User: What surface does this antibody Fv cover on its target, a bacterial cupin?

Target: MKKPFVIRYKGGEERFNLKDIENQGYKVKFRDFAENILSLSTPGGKLALNTHDDKLEAVTVECYPPKDIEIVVYKGSWGEAKLRNHDTIVIPPNFDHEAENISDLPVSLLISNFIVEQD

Starting Fv: VH: EVQLVESGPALVKPTQTLTLTCSFSGFSLNTNKYGISWIRQPPGKALEWLALIFSFDGKDYITYSSSLKTRLTISKDTSKSQVVLTMTNMDPVDTATYYCARLAFLWGLSIAAYDLWGRGTLVTVSS VL: QPVLTQPPSASGTPGQRVTISCSGSSSNIGGYSVSWYQQVPGTAPKLLIYGNNKRASGVPDRFSGSKSATSASLAISGLQSEDEADYYCAADDDSSTDVLVFGGGTKLTVL

Structure prediction before any mutation:
Amino acid sequence: MKKPFVIRYKGGEERFNLKDIENQGYKVKFRDFAENILSLSTPGGKLALNTHDDKLEAVTVECYPPKDIEIVVYKGSWGEAKLRNHDTIVIPPNFDHEAENISDLPVSLLISNFIVEQD
Amino acid sequence: EVQLVESGPALVKPTQTLTLTCSFSGFSLNTNKYGISWIRQPPGKALEWLALIFSFDGKDYITYSSSLKTRLTISKDTSKSQVVLTMTNMDPVDTATYYCARLAFLWGLSIAAYDLWGRGTLVTVSS
Amino acid sequence: QPVLTQPPSASGTPGQRVTISCSGSSSNIGGYSVSWYQQVPGTAPKLLIYGNNKRASGVPDRFSGSKSATSASLAISGLQSEDEADYYCAADDDSSTDVLVFGGGTKLTVL
């Protein structure tokens, strides 16, 4: 089982590609519609530690105004990852995670949920 | 009624400080949907962005044009529904029509546009 | 130097279709949505198109926007004398502090 990983933004309005997830060995059965826009409005703004057992989350981070800088850090028992504007972190089922806004700009998290085959 | 109205002096002498007020009505800056920018246009020339102020979750965020940053201050007064721009050390090249404009943005869709504009106010910088 | 490049002028006759181009790069039009503004002489700009191809409220359907790679286009079909105006494209840009970056403008003349 692969730990959380980052898809680096490569340009374009499509921030990540479903193939980037599938190339990591996940068999996506269904993309859940629900998008949640959560805001980390200030430096040090945080999302509390969480874990999901039923879905893979792809979280795209963005600041406004757009700047090509590091804006979010994700942490968990698996380690940590820093995300630049428009990067996406993929969090497989059963990985704990928390997030922090490490910029001086408001940051939003666009969450895409996927149902994947589990053993 | 949803509108923006600019006010300020029509004539400013070189080296003086310009203060412009944008009075807004019919909407709130506290809904995480809108910001206010100042945008100027010298006679016969293109639009030039100056500054943005927006509020998100009760905090204010400010961005300035990099070329004019040291000369600009933007603030808001929510009790008066006003946004104020101050621009120091005015020069004849700063002669322009100054607009306030409402930035509308949809988080997560990366869509931003100026959907409401004031009529503008002409500021002439001359001895 | 303008980040977004527009032709300085365009012209057409009533009933004709006219297009106005907006050329950018991967740091702006390639990654961010385009909006278009109409400015009738002596008046403030008015939003025509947002989100690359969506018409603002009250804008006739003869105005349309499109985007391909790093370029955008505004098309006006059934050209009318009232369409004589300056037209500006705008988009966000990774390398600019501006919110949004405007093109240099295109003066449309209706002959």

Reply: It covers a patch of strands and loops around Tyr64, Pro65, Pro66 and Pro106, bordered by polar residues such as Glu13, Arg15 and Ser41. The structures and binding outcomes here are all computed, with no measurements behind them. H: and L: mark the antibody's heavy and light chains, and unprefixed residues are the target's. Numbering is sequential along each chain, and each round builds on the parent, the best design so far.

User: What does L:S33Y do?

Reply: L:Ser33, in CDR-L1, only grazes Glu13. The substitution is predicted to improve binding and enters the parent. Tyrosine also just grazes Glu13, so the benefit may be indirect: the L:Gly31 backbone gains a hydrogen bond to Tyr9, and L:Asp94 meets Pro66.

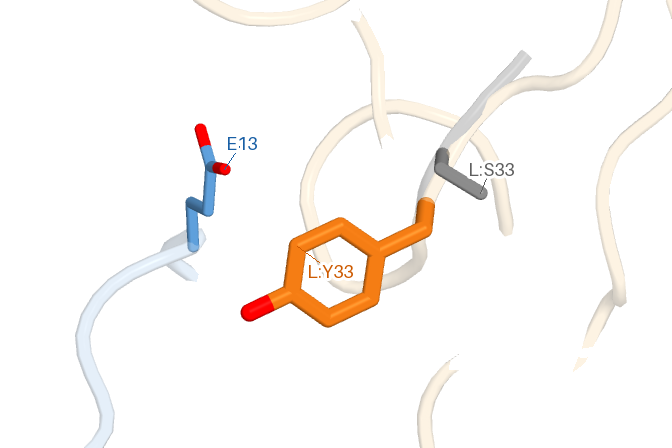
L:S33Y beside Glu13, with the old side chain gray, the new one orange and target residues blue. Dashes in these pictures mark polar contacts in a single prediction; the text counts only contacts that most of the models share.

User: What about H:L52I+L:D92Y?

Reply: H:Leu52 in CDR-H2 brushes Tyr64, while L:Asp92 in CDR-L3 hydrogen-bonds to Tyr64 and rests against it and Pro66. This pair is predicted to impair binding, so the parent stays. Isoleucine makes no steady contact, and the new tyrosine lies against Pro65 and Pro66. Losing aspartate's hydrogen bond may matter, though either substitution could be responsible.

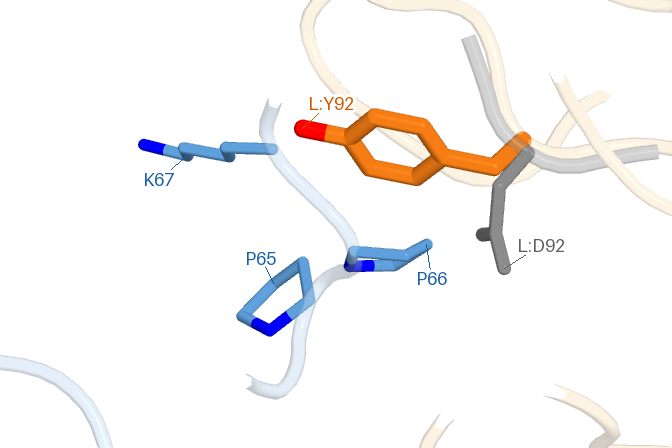
L:D92Y near Pro65, Pro66 and Lys67, with the old binder overlaid on the new pose.

User: And H:G108S+L:Y32V?

Reply: H:Gly108 in CDR-H3 skims Ile37, Ser108 and Leu110; L:Tyr32 in CDR-L1 leans on Pro66 and His86. Predicted binding is about the same, and neither is kept. The pose shifts, with serine reaching Leu110 and valine retaining only Pro66, so gains and losses may cancel.

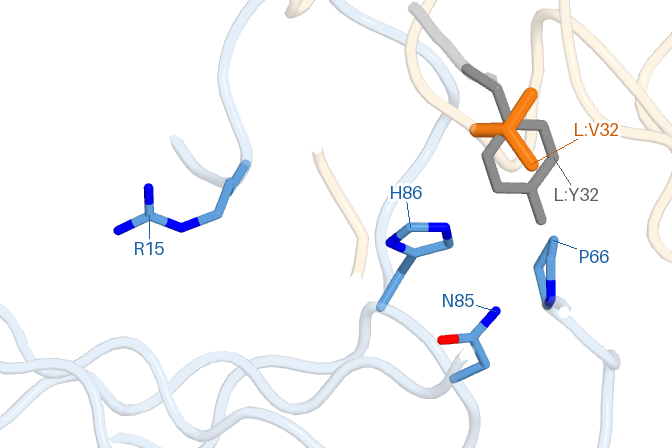
L:Y32V among Arg15, Pro66, Asn85 and His86.

User: How does H:Y61D+H:A112F fare?

Reply: H:Tyr61 in CDR-H2 hydrogen-bonds to the Thr42 backbone and touches Pro106, and H:Ala112 in CDR-H3 sits against Tyr64. Together they are predicted to impair binding severely and are dropped. No reliable pose emerges, leaving no contacts to interpret. Replacing a ring with a charge beside Pro106, or crowding Tyr64, might be to blame.

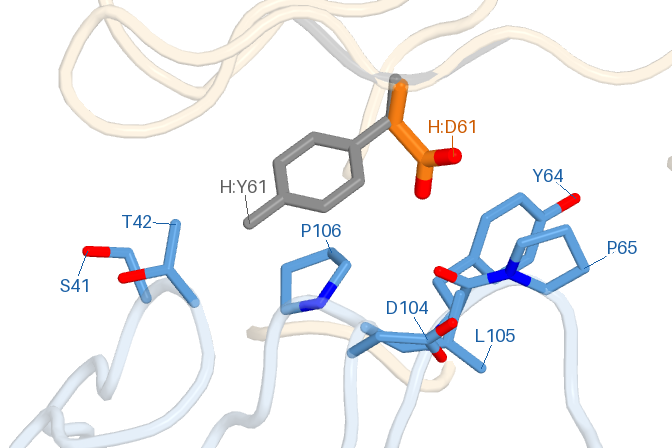
H:Y61D overlaid on the earlier design's pose, near Thr42, Leu105 and Pro106.

User: What happens with L:G31R+L:D92V?

Reply: The backbone of L:Gly31, in CDR-L1, bonds to Tyr9, and L:Asp92 bonds to Tyr64. The prediction is impaired binding, so the parent stands. Arginine keeps the backbone bond and adds a salt bridge to Asp68, but valine touches only Pro66. Letting go of Tyr64 may outweigh the new charge pair.

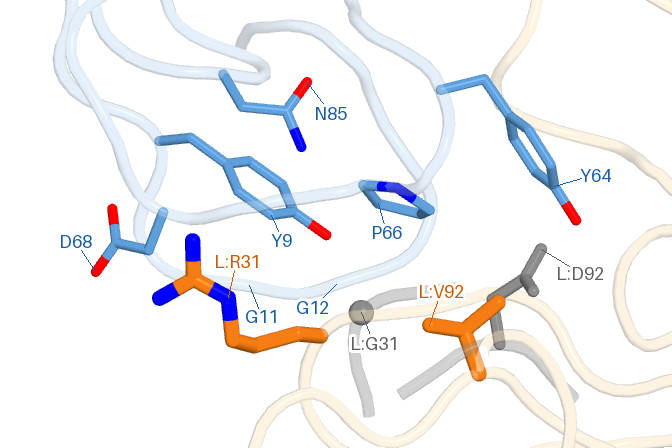
L:G31R+L:D92V with Tyr9, Tyr64, Pro66 and Asp68.

User: And H:L103R?

Reply: H:Leu103 in CDR-H3 nestles against Tyr64. Arginine is predicted to impair binding and is not retained. It still touches Tyr64 and even hydrogen-bonds to it, but H:Ala112 loses that residue and contacts with Thr42 disappear. A long, charged side chain probably fits this largely nonpolar spot less well.

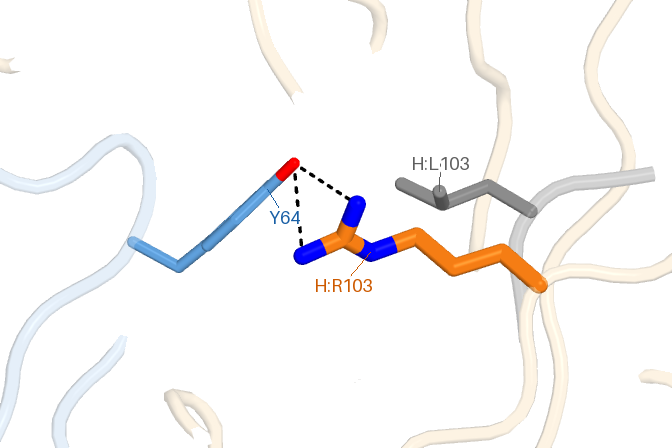
H:L103R beside Tyr64.

User: What does L:S96A change?

Reply: L:Ser96 in CDR-L3 has only glancing contact with Pro66. This round leaves predicted binding essentially level, and the parent remains. Alanine just brushes Lys67, suggesting that the hydroxyl contributes little.

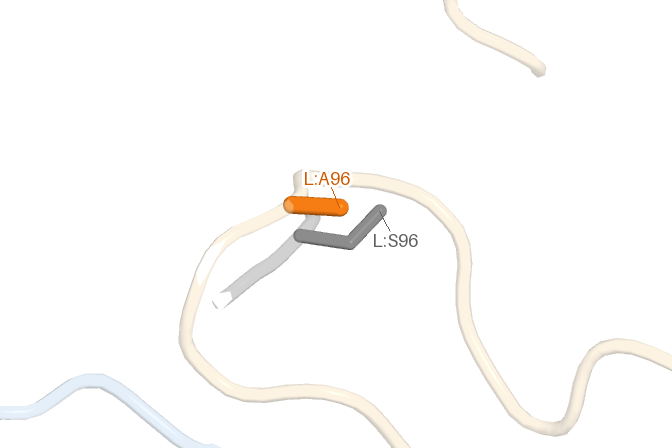
L:S96A, with no target residue close enough to draw.

User: How about H:K59Y+L:D92W?

Reply: H:Lys59 in CDR-H2 lies against Thr42, and L:Asp92 has its bond to Tyr64. Binding is predicted to be greatly impaired, and both are set aside. The new tyrosine spans Ser41, Thr42 and Pro43 and bonds to the Thr42 backbone, which H:Tyr61 releases. Tryptophan touches Tyr64 and Pro66 without the hydrogen bond. Added bulk apparently cannot replace the interactions lost.

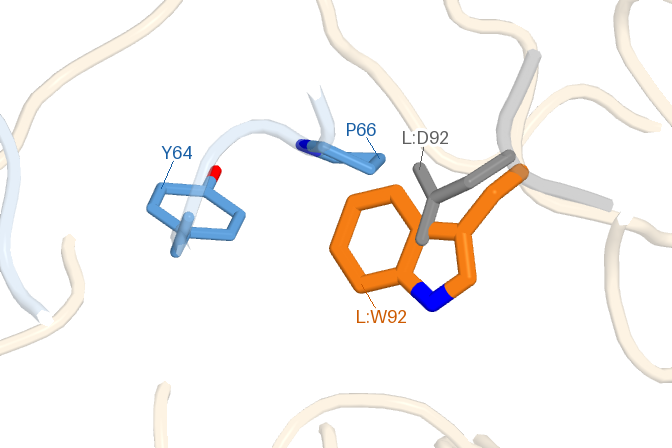
L:D92W beside Tyr64 and Pro66.

User: What about L:Y32Q+L:T97S?

Reply: L:Tyr32 rests on Pro66 and His86, while L:Thr97 in CDR-L3 has no stable target contact. The pair is predicted to improve binding, making this the new parent. Glutamine keeps both contacts and hydrogen-bonds to His86, as the L:Gly31 backbone now does, while serine grazes Lys67. Better polar pairing with His86 is a plausible cause, but the substitutions' shares cannot be separated.

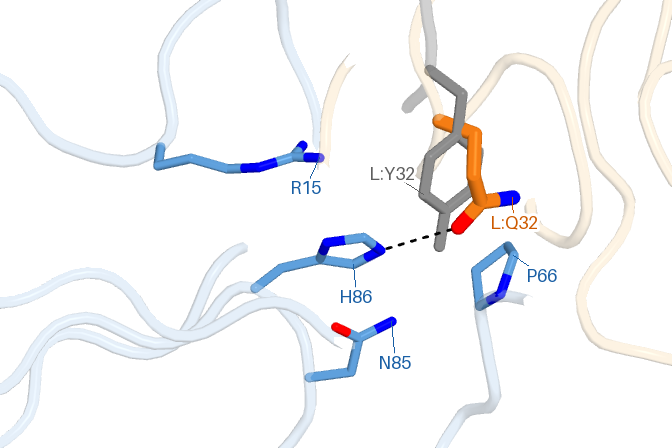
L:Y32Q among Arg15, Pro66, Asn85 and His86.

User: And L:Y33E+L:D94K?

Reply: L:Tyr33 now lies against Arg15, and L:Asp94 in CDR-L3 against Pro66 and Lys67. These substitutions are predicted to impair binding sharply, so the parent is kept. The pose shifts and the hydrogen bonds to His86 vanish. Glutamate bonds to Tyr9, but lysine ends up near Arg84, where repulsion between positive charges may contribute.

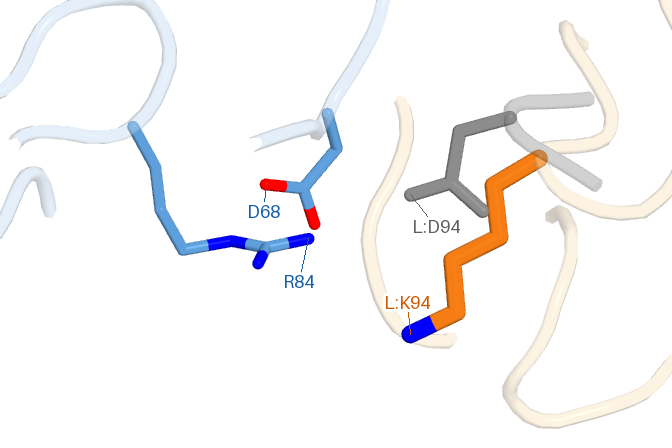
L:D94K near Asp68 and Arg84, with the old binder overlaid on the new pose.

User: What comes of H:Y61V+L:D92F?

Reply: H:Tyr61 bonds to Thr42 and touches Pro106; L:Asp92 still bonds to Tyr64. A large impairment of binding is predicted, and neither carries forward. Valine meets Tyr64 instead, phenylalanine touches Tyr64 and Pro66, and both hydrogen bonds are gone. H:Leu103 and H:Phe105 also leave Tyr64, suggesting a disrupted core.

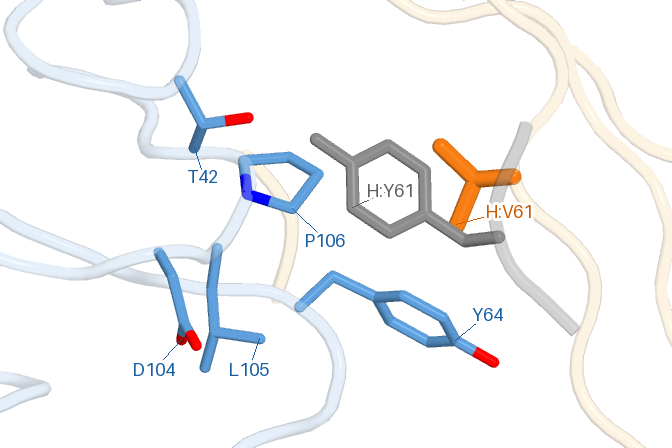
H:Y61V with Thr42, Tyr64 and Pro106.

User: How does H:D57Q+H:S110G do?

Reply: H:Asp57 in CDR-H2 hydrogen-bonds to Ser41, and H:Ser110 in CDR-H3 contacts Glu62. The combination is predicted to impair binding and is discarded. Glutamine only skims Ser39 and Ser41, and glycine hardly reaches Glu62. Loosening either polar contact could explain the result.

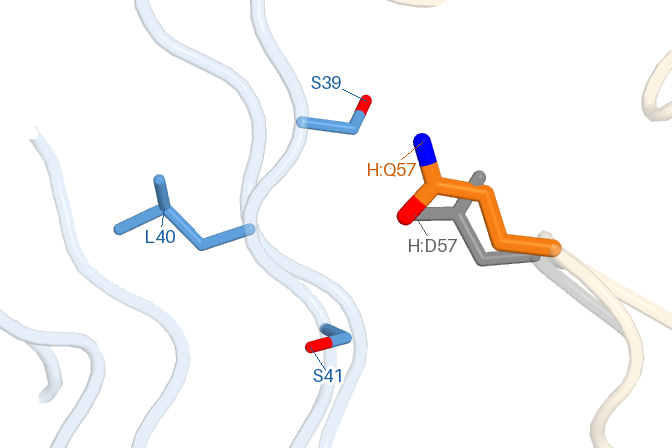
H:D57Q near Ser39, Leu40 and Ser41.

User: And L:N52D+L:D94G?

Reply: L:Asn52 in CDR-L2 lightly touches Glu13, and L:Asp94 sits against Pro66 and Lys67. Predicted binding is heavily impaired, so the parent holds. The pose is too uncertain to assign contacts. An acid near Glu13 might be repelled, and glycine might slacken CDR-L3.

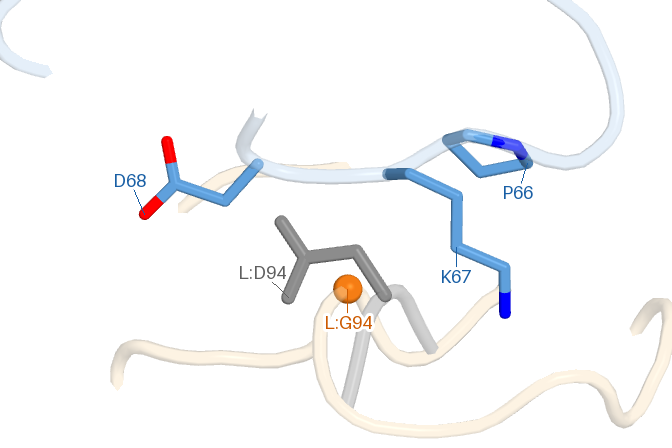
L:D94G overlaid on the earlier design's pose, near Pro66, Lys67 and Asp68.

User: What does H:F56Y do?

Reply: H:Phe56 in CDR-H2 covers Ser39 and Pro106. Little change in binding is predicted, and phenylalanine stays. Tyrosine covers the same residues, so the shared ring probably does the work.

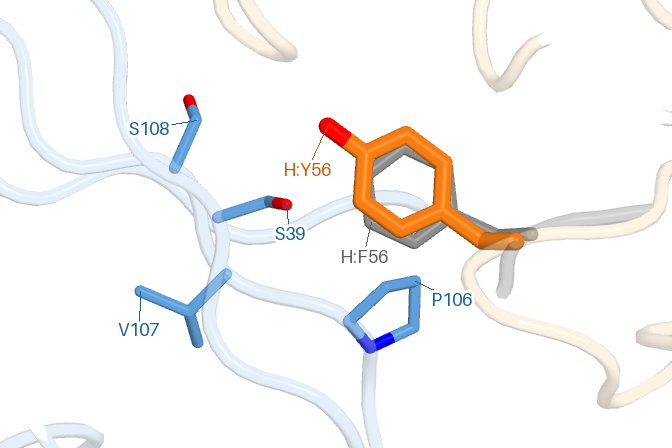
H:F56Y with Ser39, Pro106, Val107 and Ser108.

User: Which design comes out best?

Reply: The one carrying L:Y32Q+L:S33Y+L:T97S, which has a confidently modelled interface and is predicted to bind far better than the start.

Final Fv: VH: EVQLVESGPALVKPTQTLTLTCSFSGFSLNTNKYGISWIRQPPGKALEWLALIFSFDGKDYITYSSSLKTRLTISKDTSKSQVVLTMTNMDPVDTATYYCARLAFLWGLSIAAYDLWGRGTLVTVSS VL: QPVLTQPPSASGTPGQRVTISCSGSSSNIGGQYVSWYQQVPGTAPKLLIYGNNKRASGVPDRFSGSKSATSASLAISGLQSEDEADYYCAADDDSSSDVLVFGGGTKLTVL

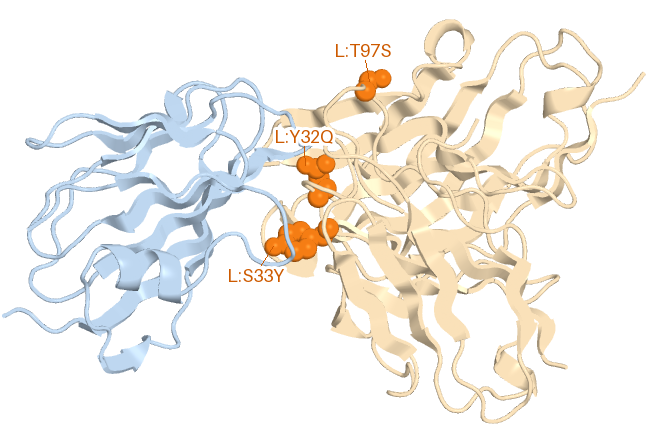
The whole final complex, with the target pale blue, the binder pale orange and side chains that differ from the start as orange spheres.

User: So what does this target want from a binder?

Reply: The predictions favor nonpolar cover over Tyr64 and the nearby prolines, supplied by H:Phe54, H:Leu103, H:Phe105, H:Leu109, H:Ala112 and L:Val99. At H:56, phenylalanine and tyrosine serve about equally.

Around that core, they favor well-placed hydrogen bonds: L:Asp92 to Tyr64, H:Tyr61 to Thr42, H:Asp57 to Ser41 and L:Gln32 to His86. L:Asp94 appears suited to its place beside Pro66 and Lys67. These preferences are inferred from paired substitutions, whereas the predicted gain from L:Tyr33, which ends up against Arg15, appears on its own.

The predictions argue against arginine at H:103, and, less directly, against hydrophobic or aromatic residues at L:92, removing the ring at H:61, and lysine or glycine at L:94. An added salt bridge or hydrogen bond is not enough by itself: the favored designs keep the contacts around Tyr64 while refining the light chain's edge of the interface.